The target was a gamma-glutamylcyclotransferase AIG2-like domain-containing protein from Eubacteriales. Its binding site comprised a helical surface and neighbouring loops, with a mixture of aromatic, aliphatic and charged side chains.

Target sequence: MRKLYIAYGSNLNLVQMATRCPSARVYAKGVLNNWELVYRGAKRNSHATIERKSGSTVPVLVWEIQTIDEYRLDIYEGYPRYYFKKNIMVDIGGRKKKAMVYIMDERQLPGKPSACYIETIRRGYIDNNMDISIFEKSLEKNSIECTQDL

Starting sequence of the 69-residue helical minibinder: MSEEVREEARRLRERIRPEAKERLLRFLEEVAEHRGLPDPEEVFLMIAERAESVPEEKKEEFVRFLQFT

A model of the two together, with the target as the first chain:
């Protein structure tokens, strides 16, 4: 059984995704409108998630996955402990499509993602010709958030 | 972690063939590093937690997934 899965973080990386989910196939590039890319979790090992933000966008890669791929993703994402699943609308070439996405629990705090994790995502942006300025701005904003007292 | 999850973890361990155990351990270590967890055992408990929501008719498929990680 096949479904669509939205990647906005390290699973943009084609080599990593081929390792994690060998039967997954790229369906399309897309955009999440009115979502913002942020980094939450452990202070020195945070991970990407998305939060509602009017006017913001997140470039994404939509994958076609099978049940075995979803089992693998569930484990890598720490579902249901660290991420939930939602079905949301992704914009693909001006048309909207419903797809599954992993989103963190809102209780998570800002944290610094590891250098290796950042580089994995950056390679994904480059290899898919995504708007890398959105990614770079998200990291800059996260760095500011991590220096603020909460 | 509930006692049901710990019991599920014990049952899953019994079903993992010996030749798959080294590969499974490497997978657990990879996920633990990614998640920032100190112990691959925590990852296995997460897997058991996930397995509790796998329907009984799909449990054999899930065990095969674990053996091919």

Binder helices 2, 3 and 4 faced mainly the target stretch from Ile68 to Tyr82. All structures and outcomes reflect a computational model's view of the interface, not laboratory measurements. Each design carried one replacement in the binder and was compared with the baseline, meaning the best design so far, initially the starting sequence.

## Design 1: His34→Lys

The predicted grip of the His34→Lys variant on the target loosened sharply. In helix 2, His34 had rested against target Tyr117 and hydrogen-bonded through its backbone to target His47. The variant could not be placed reliably on the target. Since lysine retains the backbone groups, the loss of the ring or the added charge was the likelier cause.

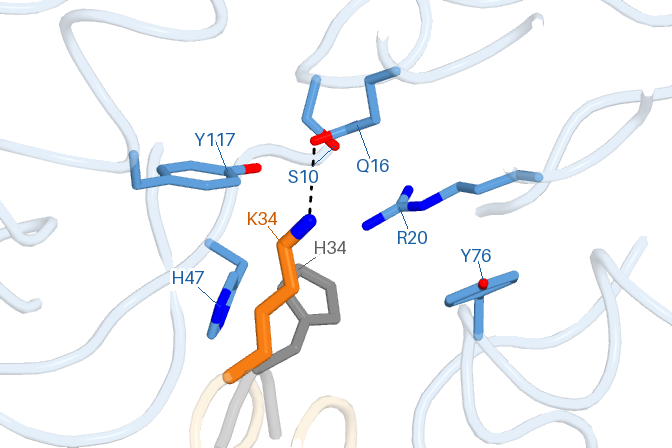
His34→Lys near target Arg20, His47, Tyr76 and Tyr117, with the old side chain in gray, the new one in orange and target residues in blue. The close-ups each come from a single predicted structure, whose polar contacts are dashed; the discussion ignores those that don't recur across predictions.

## Design 2: Phe62→Leu

Phe62→Leu seemed to hurt binding in the prediction. Phe62, in helix 4, had lain against target Tyr71, and no dependable bound structure emerged with leucine. Leucine is hydrophobic but smaller and lacks a flat ring, which suggested that hydrophobicity alone was insufficient opposite this tyrosine.

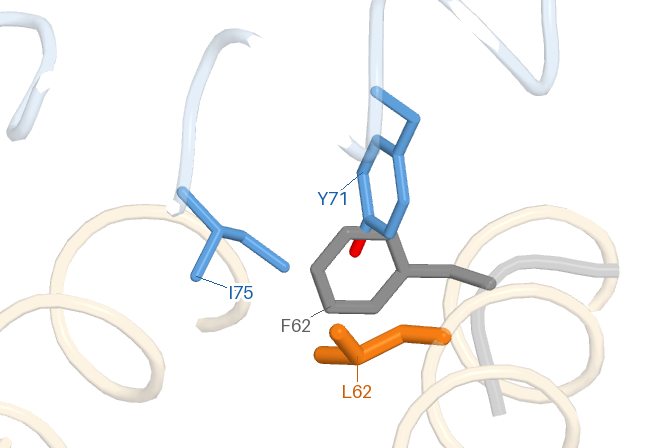
Phe62→Leu beside target Tyr71 and Ile75.

## Design 3: Val43→Leu

In this binder, Val43→Leu greatly reduced predicted binding. Val43, in helix 3, had only grazed target Ile75, and the variant's position on the target was uncertain. So slight a contact did not explain the loss, although the larger side chain may have disturbed packing between the binder's own helices.

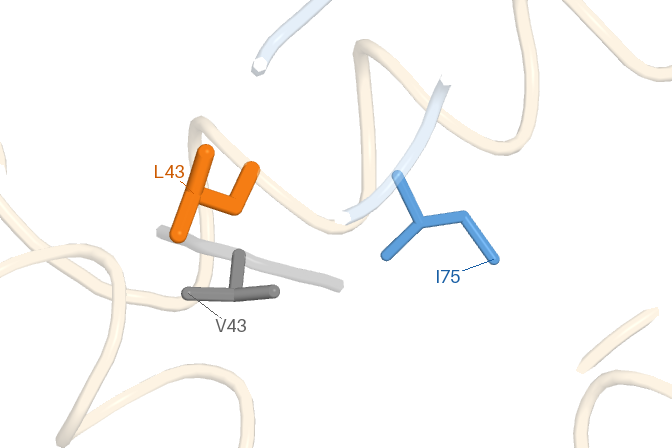
Val43→Leu near target Ile75.

## Design 4: Phe62→Val

According to the model, Phe62→Val probably impaired recognition of the target. The ring that had met target Tyr71 gave way to a short, branched side chain, and the bound arrangement became unclear. As with leucine, lost aromatic packing was a plausible cause, and valine is also less suited to a helix.

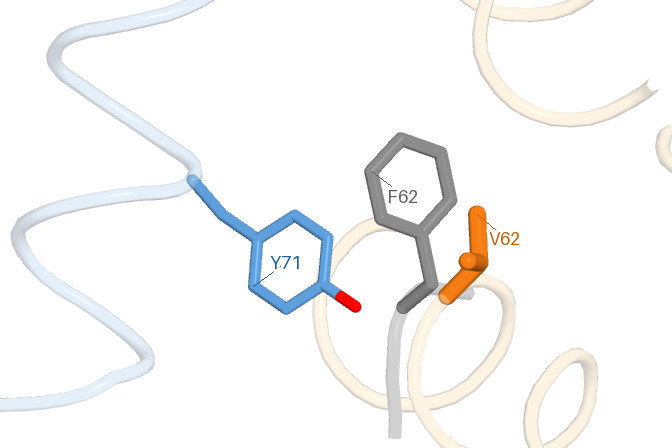
Phe62→Val opposite target Tyr71.

## Design 5: Lys58→Ile

With Lys58→Ile in place, the binder was predicted to underperform the baseline. Lys58, in helix 4, had made only marginal contact with target Tyr71, and the variant gave no trustworthy complex. The contacts left the result unexplained, though exchanging a flexible, charged residue for a branched hydrophobic one might have affected the helix itself.

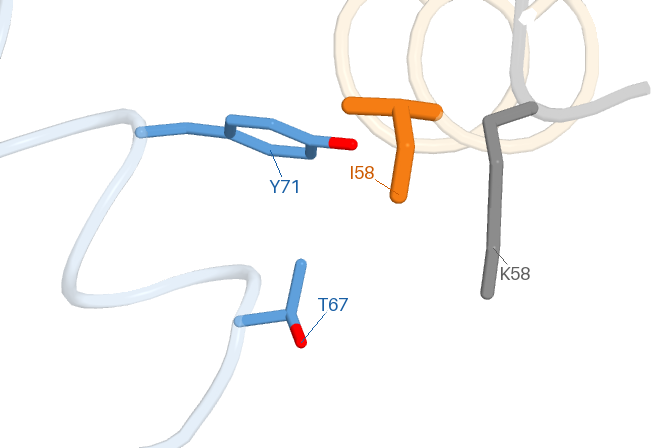
Lys58→Ile near target Thr67 and Tyr71, with the variant superimposed on the earlier design's pose.

## Design 6: Arg50→Lys

The modelled hold of the Arg50→Lys variant on the target weakened. From helix 3, Arg50 had contacted target Asp74, Ile75 and Tyr79 and formed a salt bridge with Asp74, despite the nearby positive charge of target Lys85. Lysine kept the charge but yielded no well-defined complex, suggesting that arginine's reach and flat guanidinium group mattered too.

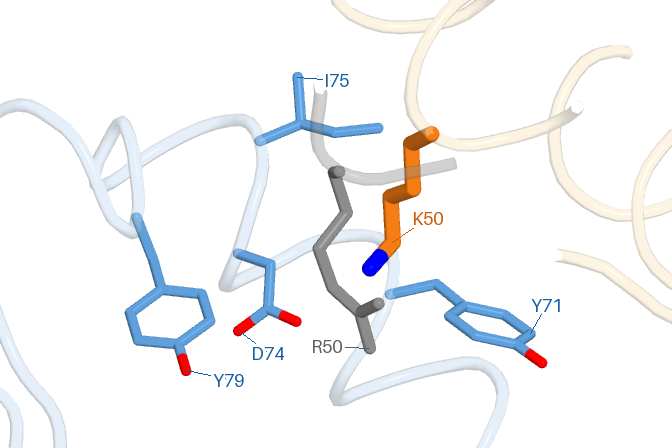
Arg50→Lys among target Tyr71, Asp74, Ile75 and Tyr79.

## Design 7: Arg35→Asn

Arg35→Asn appeared to harm computed binding. Arg35, at the end of helix 2, had leaned on target His47 and Tyr82 and hydrogen-bonded to the backbone of target Tyr76. The variant's placement was unreliable. Asparagine can also donate hydrogen bonds, but it was probably too short to reach the same partners.

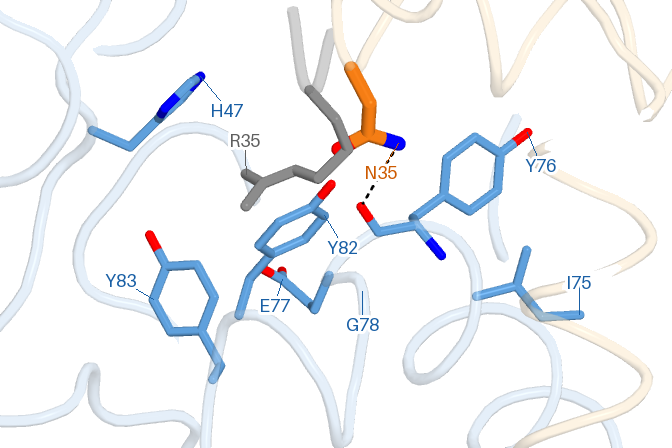
Arg35→Asn near target His47, Tyr76, Glu77 and Tyr82.

## Design 8: Met46→Lys

Met46→Lys severely reduced this binder's expected binding. Met46, in helix 3, had nestled against target Arg81 and Tyr82, whereas the lysine variant had no convincing bound position. The two side chains are similar in length, so the likely problem was a positive charge brought close to the target arginine.

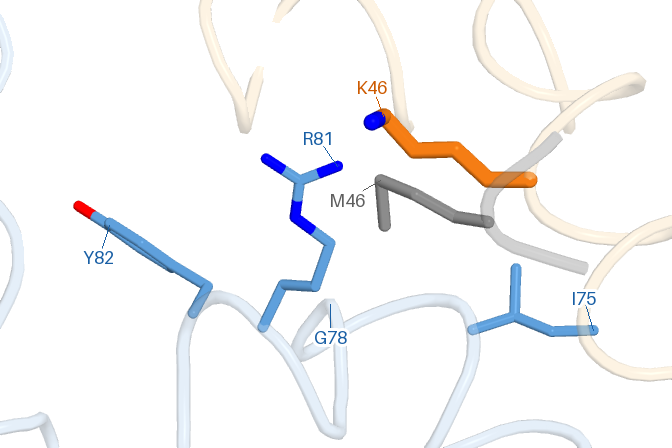
Met46→Lys with target Ile75, Gly78, Arg81 and Tyr82.

## Design 9: Glu49→Gly

The model indicated that Glu49→Gly probably weakened recognition of the target. Glu49 had touched target Pro80 and formed a salt bridge with target Arg81. No reliable complex was obtained with glycine, which has no side chain to supply either interaction and may also have destabilized helix 3.

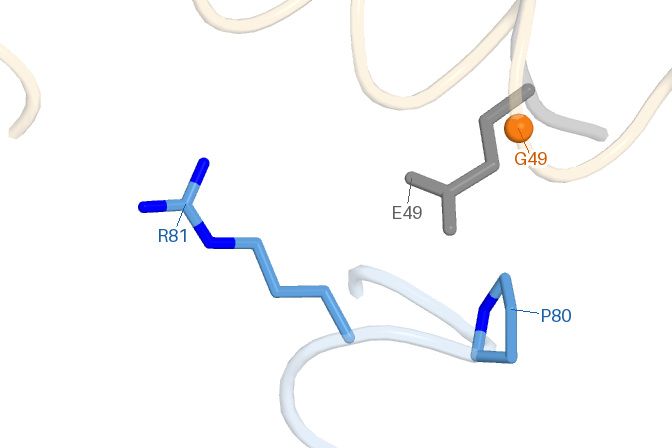
Glu49→Gly beside target Pro80 and Arg81.

## Design 10: Ile47→Arg

Carrying Ile47→Arg, the binder fell far below the baseline in predicted binding. Ile47, in helix 3, had made a hydrophobic contact with target Ile75, as had binder Phe27, Val31 and Phe65. The variant's orientation was left in doubt, and a long, charged side chain probably fitted poorly in this nonpolar cluster. The starting sequence remained the baseline.

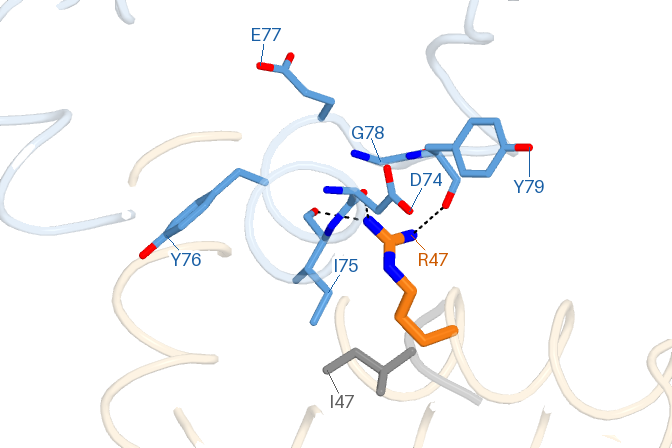
Ile47→Arg facing the target segment from Asp74 to Tyr79.

## Design 11: Ser53→Ile

The predicted grip of the Ser53→Ile variant on the target tightened. Ser53, in helix 3, had lacked a consistent target partner, whereas isoleucine reached target Tyr79 and Pro80. Their rings offer nonpolar surface suited to an aliphatic side chain, a gain that apparently outweighed the lost contact between binder His34 and target Tyr117. This design became the baseline.

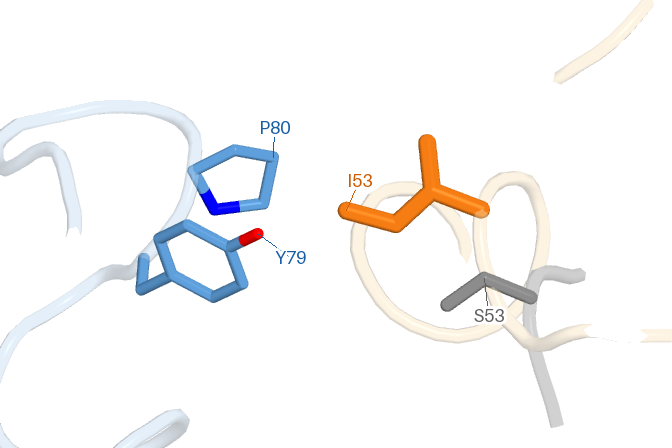
Ser53→Ile next to target Tyr79 and Pro80.

## Design 12: Phe65→Val

Phe65→Val seemed to hurt modelled binding. In the baseline, Phe65 of helix 4 had spanned target Tyr71, Arg72 and Ile75, but valine met only Ile68 and Tyr71. Binder Val31 and Arg50 also lost contact with target Ile75, and binder Glu61 lost its hydrogen bond to target Tyr71.

Elsewhere, binder His34 regained target Tyr117, binder Arg50 reached target Tyr71, and binder Arg35 hydrogen-bonded to the backbone of target Glu77. These gains apparently did not offset the poorer coverage of the target helix.

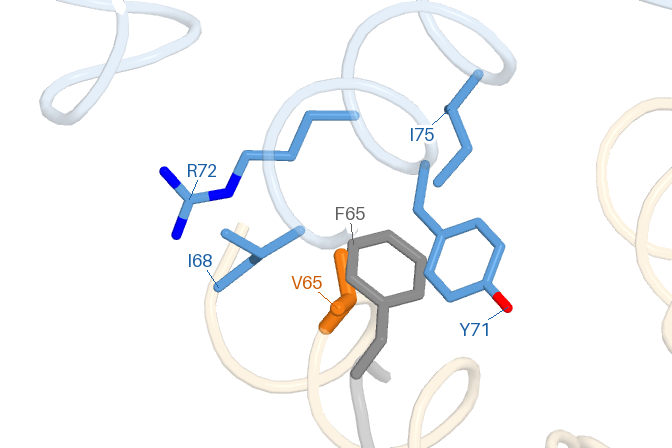
Phe65→Val among target Ile68, Tyr71, Arg72 and Ile75.

## Design 13: Phe68→Gly

In this binder, Phe68→Gly boosted predicted binding. The backbone of Phe68, at the end of helix 4, had hydrogen-bonded to target Arg72 in the starting design, but neither the baseline's phenylalanine nor the new glycine engaged the target consistently. The contacts therefore did not account for the gain. Gly68 was carried forward with Ile53.

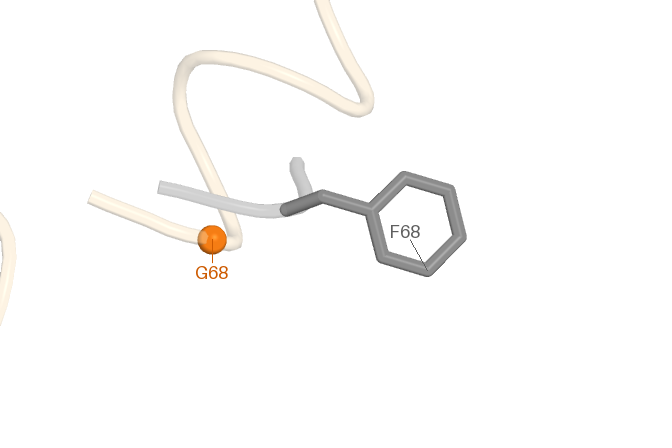
Phe68→Gly, with no target residue near enough to be drawn.

## Design 14: Phe65→His

Per the model, Phe65→His probably impaired recognition of the target severely. Like valine, histidine contacted target Ile68 and Tyr71 in place of Tyr71, Arg72 and Ile75. Binder Arg50 again parted from target Ile75, and the hydrogen bond between binder Glu61 and target Tyr71 disappeared. A smaller, more polar ring seemed a poor match for this largely hydrophobic patch.

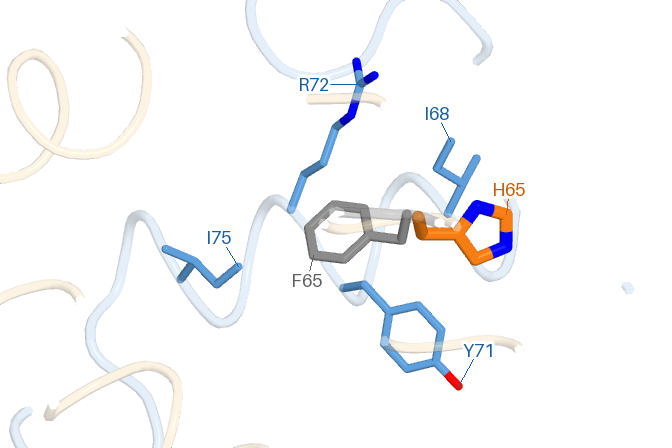
Phe65→His with target Ile68, Tyr71, Arg72 and Ile75.

## Design 15: Phe65→Trp

With Phe65→Trp in place, the binder was predicted to trail the baseline by a wide margin. Where phenylalanine had covered target Tyr71, Arg72 and Ile75, tryptophan gave no credible bound arrangement. Its double ring may have been too bulky. Together with valine and histidine, it suggested that this position was sensitive to both size and polarity.

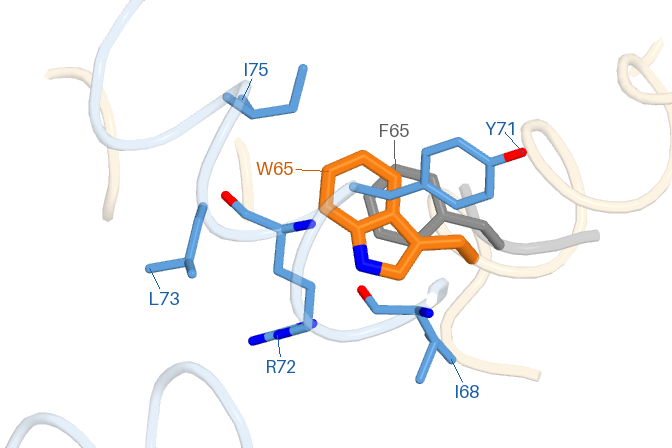
Phe65→Trp near target Ile68, Tyr71, Arg72 and Ile75, with the variant overlaid on the earlier design's pose.

## Design 16: Thr69→Leu

The computed hold of the Thr69→Leu variant on the target strengthened. At the binder's C terminus, threonine and leucine each merely brushed target Arg72. Elsewhere, the backbone of binder Gly36 gained a hydrogen bond to target Asn45, while binder Arg50 lost contact with target Ile75. The local contacts offered no explanation, so the benefit may have been indirect. Leu69 joined Ile53 and Gly68 in the baseline.

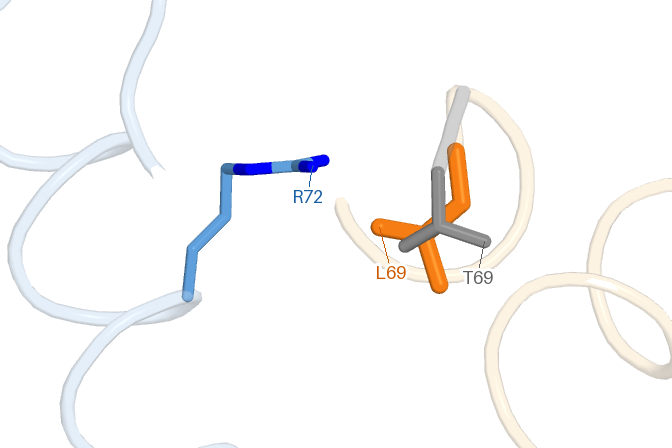
Thr69→Leu near target Arg72.

## Design 17: Phe62→Val

Phe62→Val, made this time in the updated baseline, appeared to hurt predicted binding badly. Phe62 had still rested on target Tyr71, and the valine variant again could not be positioned with confidence. The three retained replacements had apparently not made this aromatic contact dispensable, and the baseline was kept.

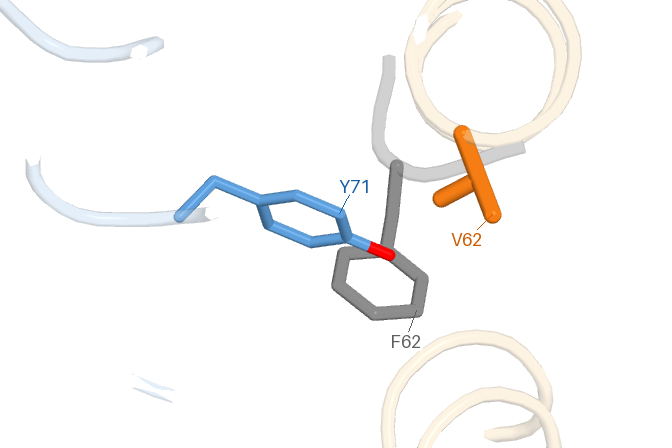
Phe62→Val beside target Tyr71.

## The best design and the target's preferences

The best design overall was design 16, which combined Ser53→Ile, Phe68→Gly and Thr69→Leu. It ranked far above the starting sequence in predicted binding, and its interface was modelled with confidence.

Final sequence: MSEEVREEARRLRERIRPEAKERLLRFLEEVAEHRGLPDPEEVFLMIAERAEIVPEEKKEEFVRFLQGL

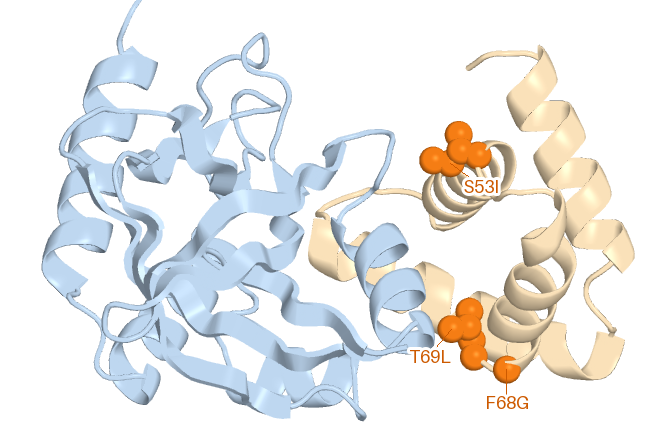
The whole final complex, with the target in pale blue, the binder in pale orange and the side chains that differ from the start as orange spheres.

The predictions favored a hydrophobic face against target Tyr71, Ile75 and Tyr76. Binder Phe27 and Val31 covered the latter two, Ile47 met Ile75, Phe62 met Tyr71, and Phe65 spanned target Ile68, Tyr71, Arg72 and Ile75. Phenylalanine was preferred to every alternative tried at binder positions 62 and 65. Isoleucine at position 53 usefully extended the packing onto target Tyr79 and Pro80.

Around this face, the predictions favored binder Arg50 opposite target Asp74, and an acidic Glu49 and neutral Met46 beside target Arg81. They also favored binder His34 and Arg35, which in the final complex hydrogen-bonded to target Arg20 and the backbone of target Glu77, respectively. Binder Glu30, Glu42 and Glu61 made polar contacts with target Tyr76, Arg81 and Tyr71, in that order, although, like Phe27 and Val31, they were never varied. Gly68 and Leu69 were preferred at the binder's end, for unclear reasons.

The changes to avoid, on these predictions, were positive charge at binder positions 34, 46 and 47, shorter side chains at 35, 49 and 50, and departures from phenylalanine at 62 and 65. Even at the margins of the interface, the model favored Val43 over leucine and Lys58 over isoleucine.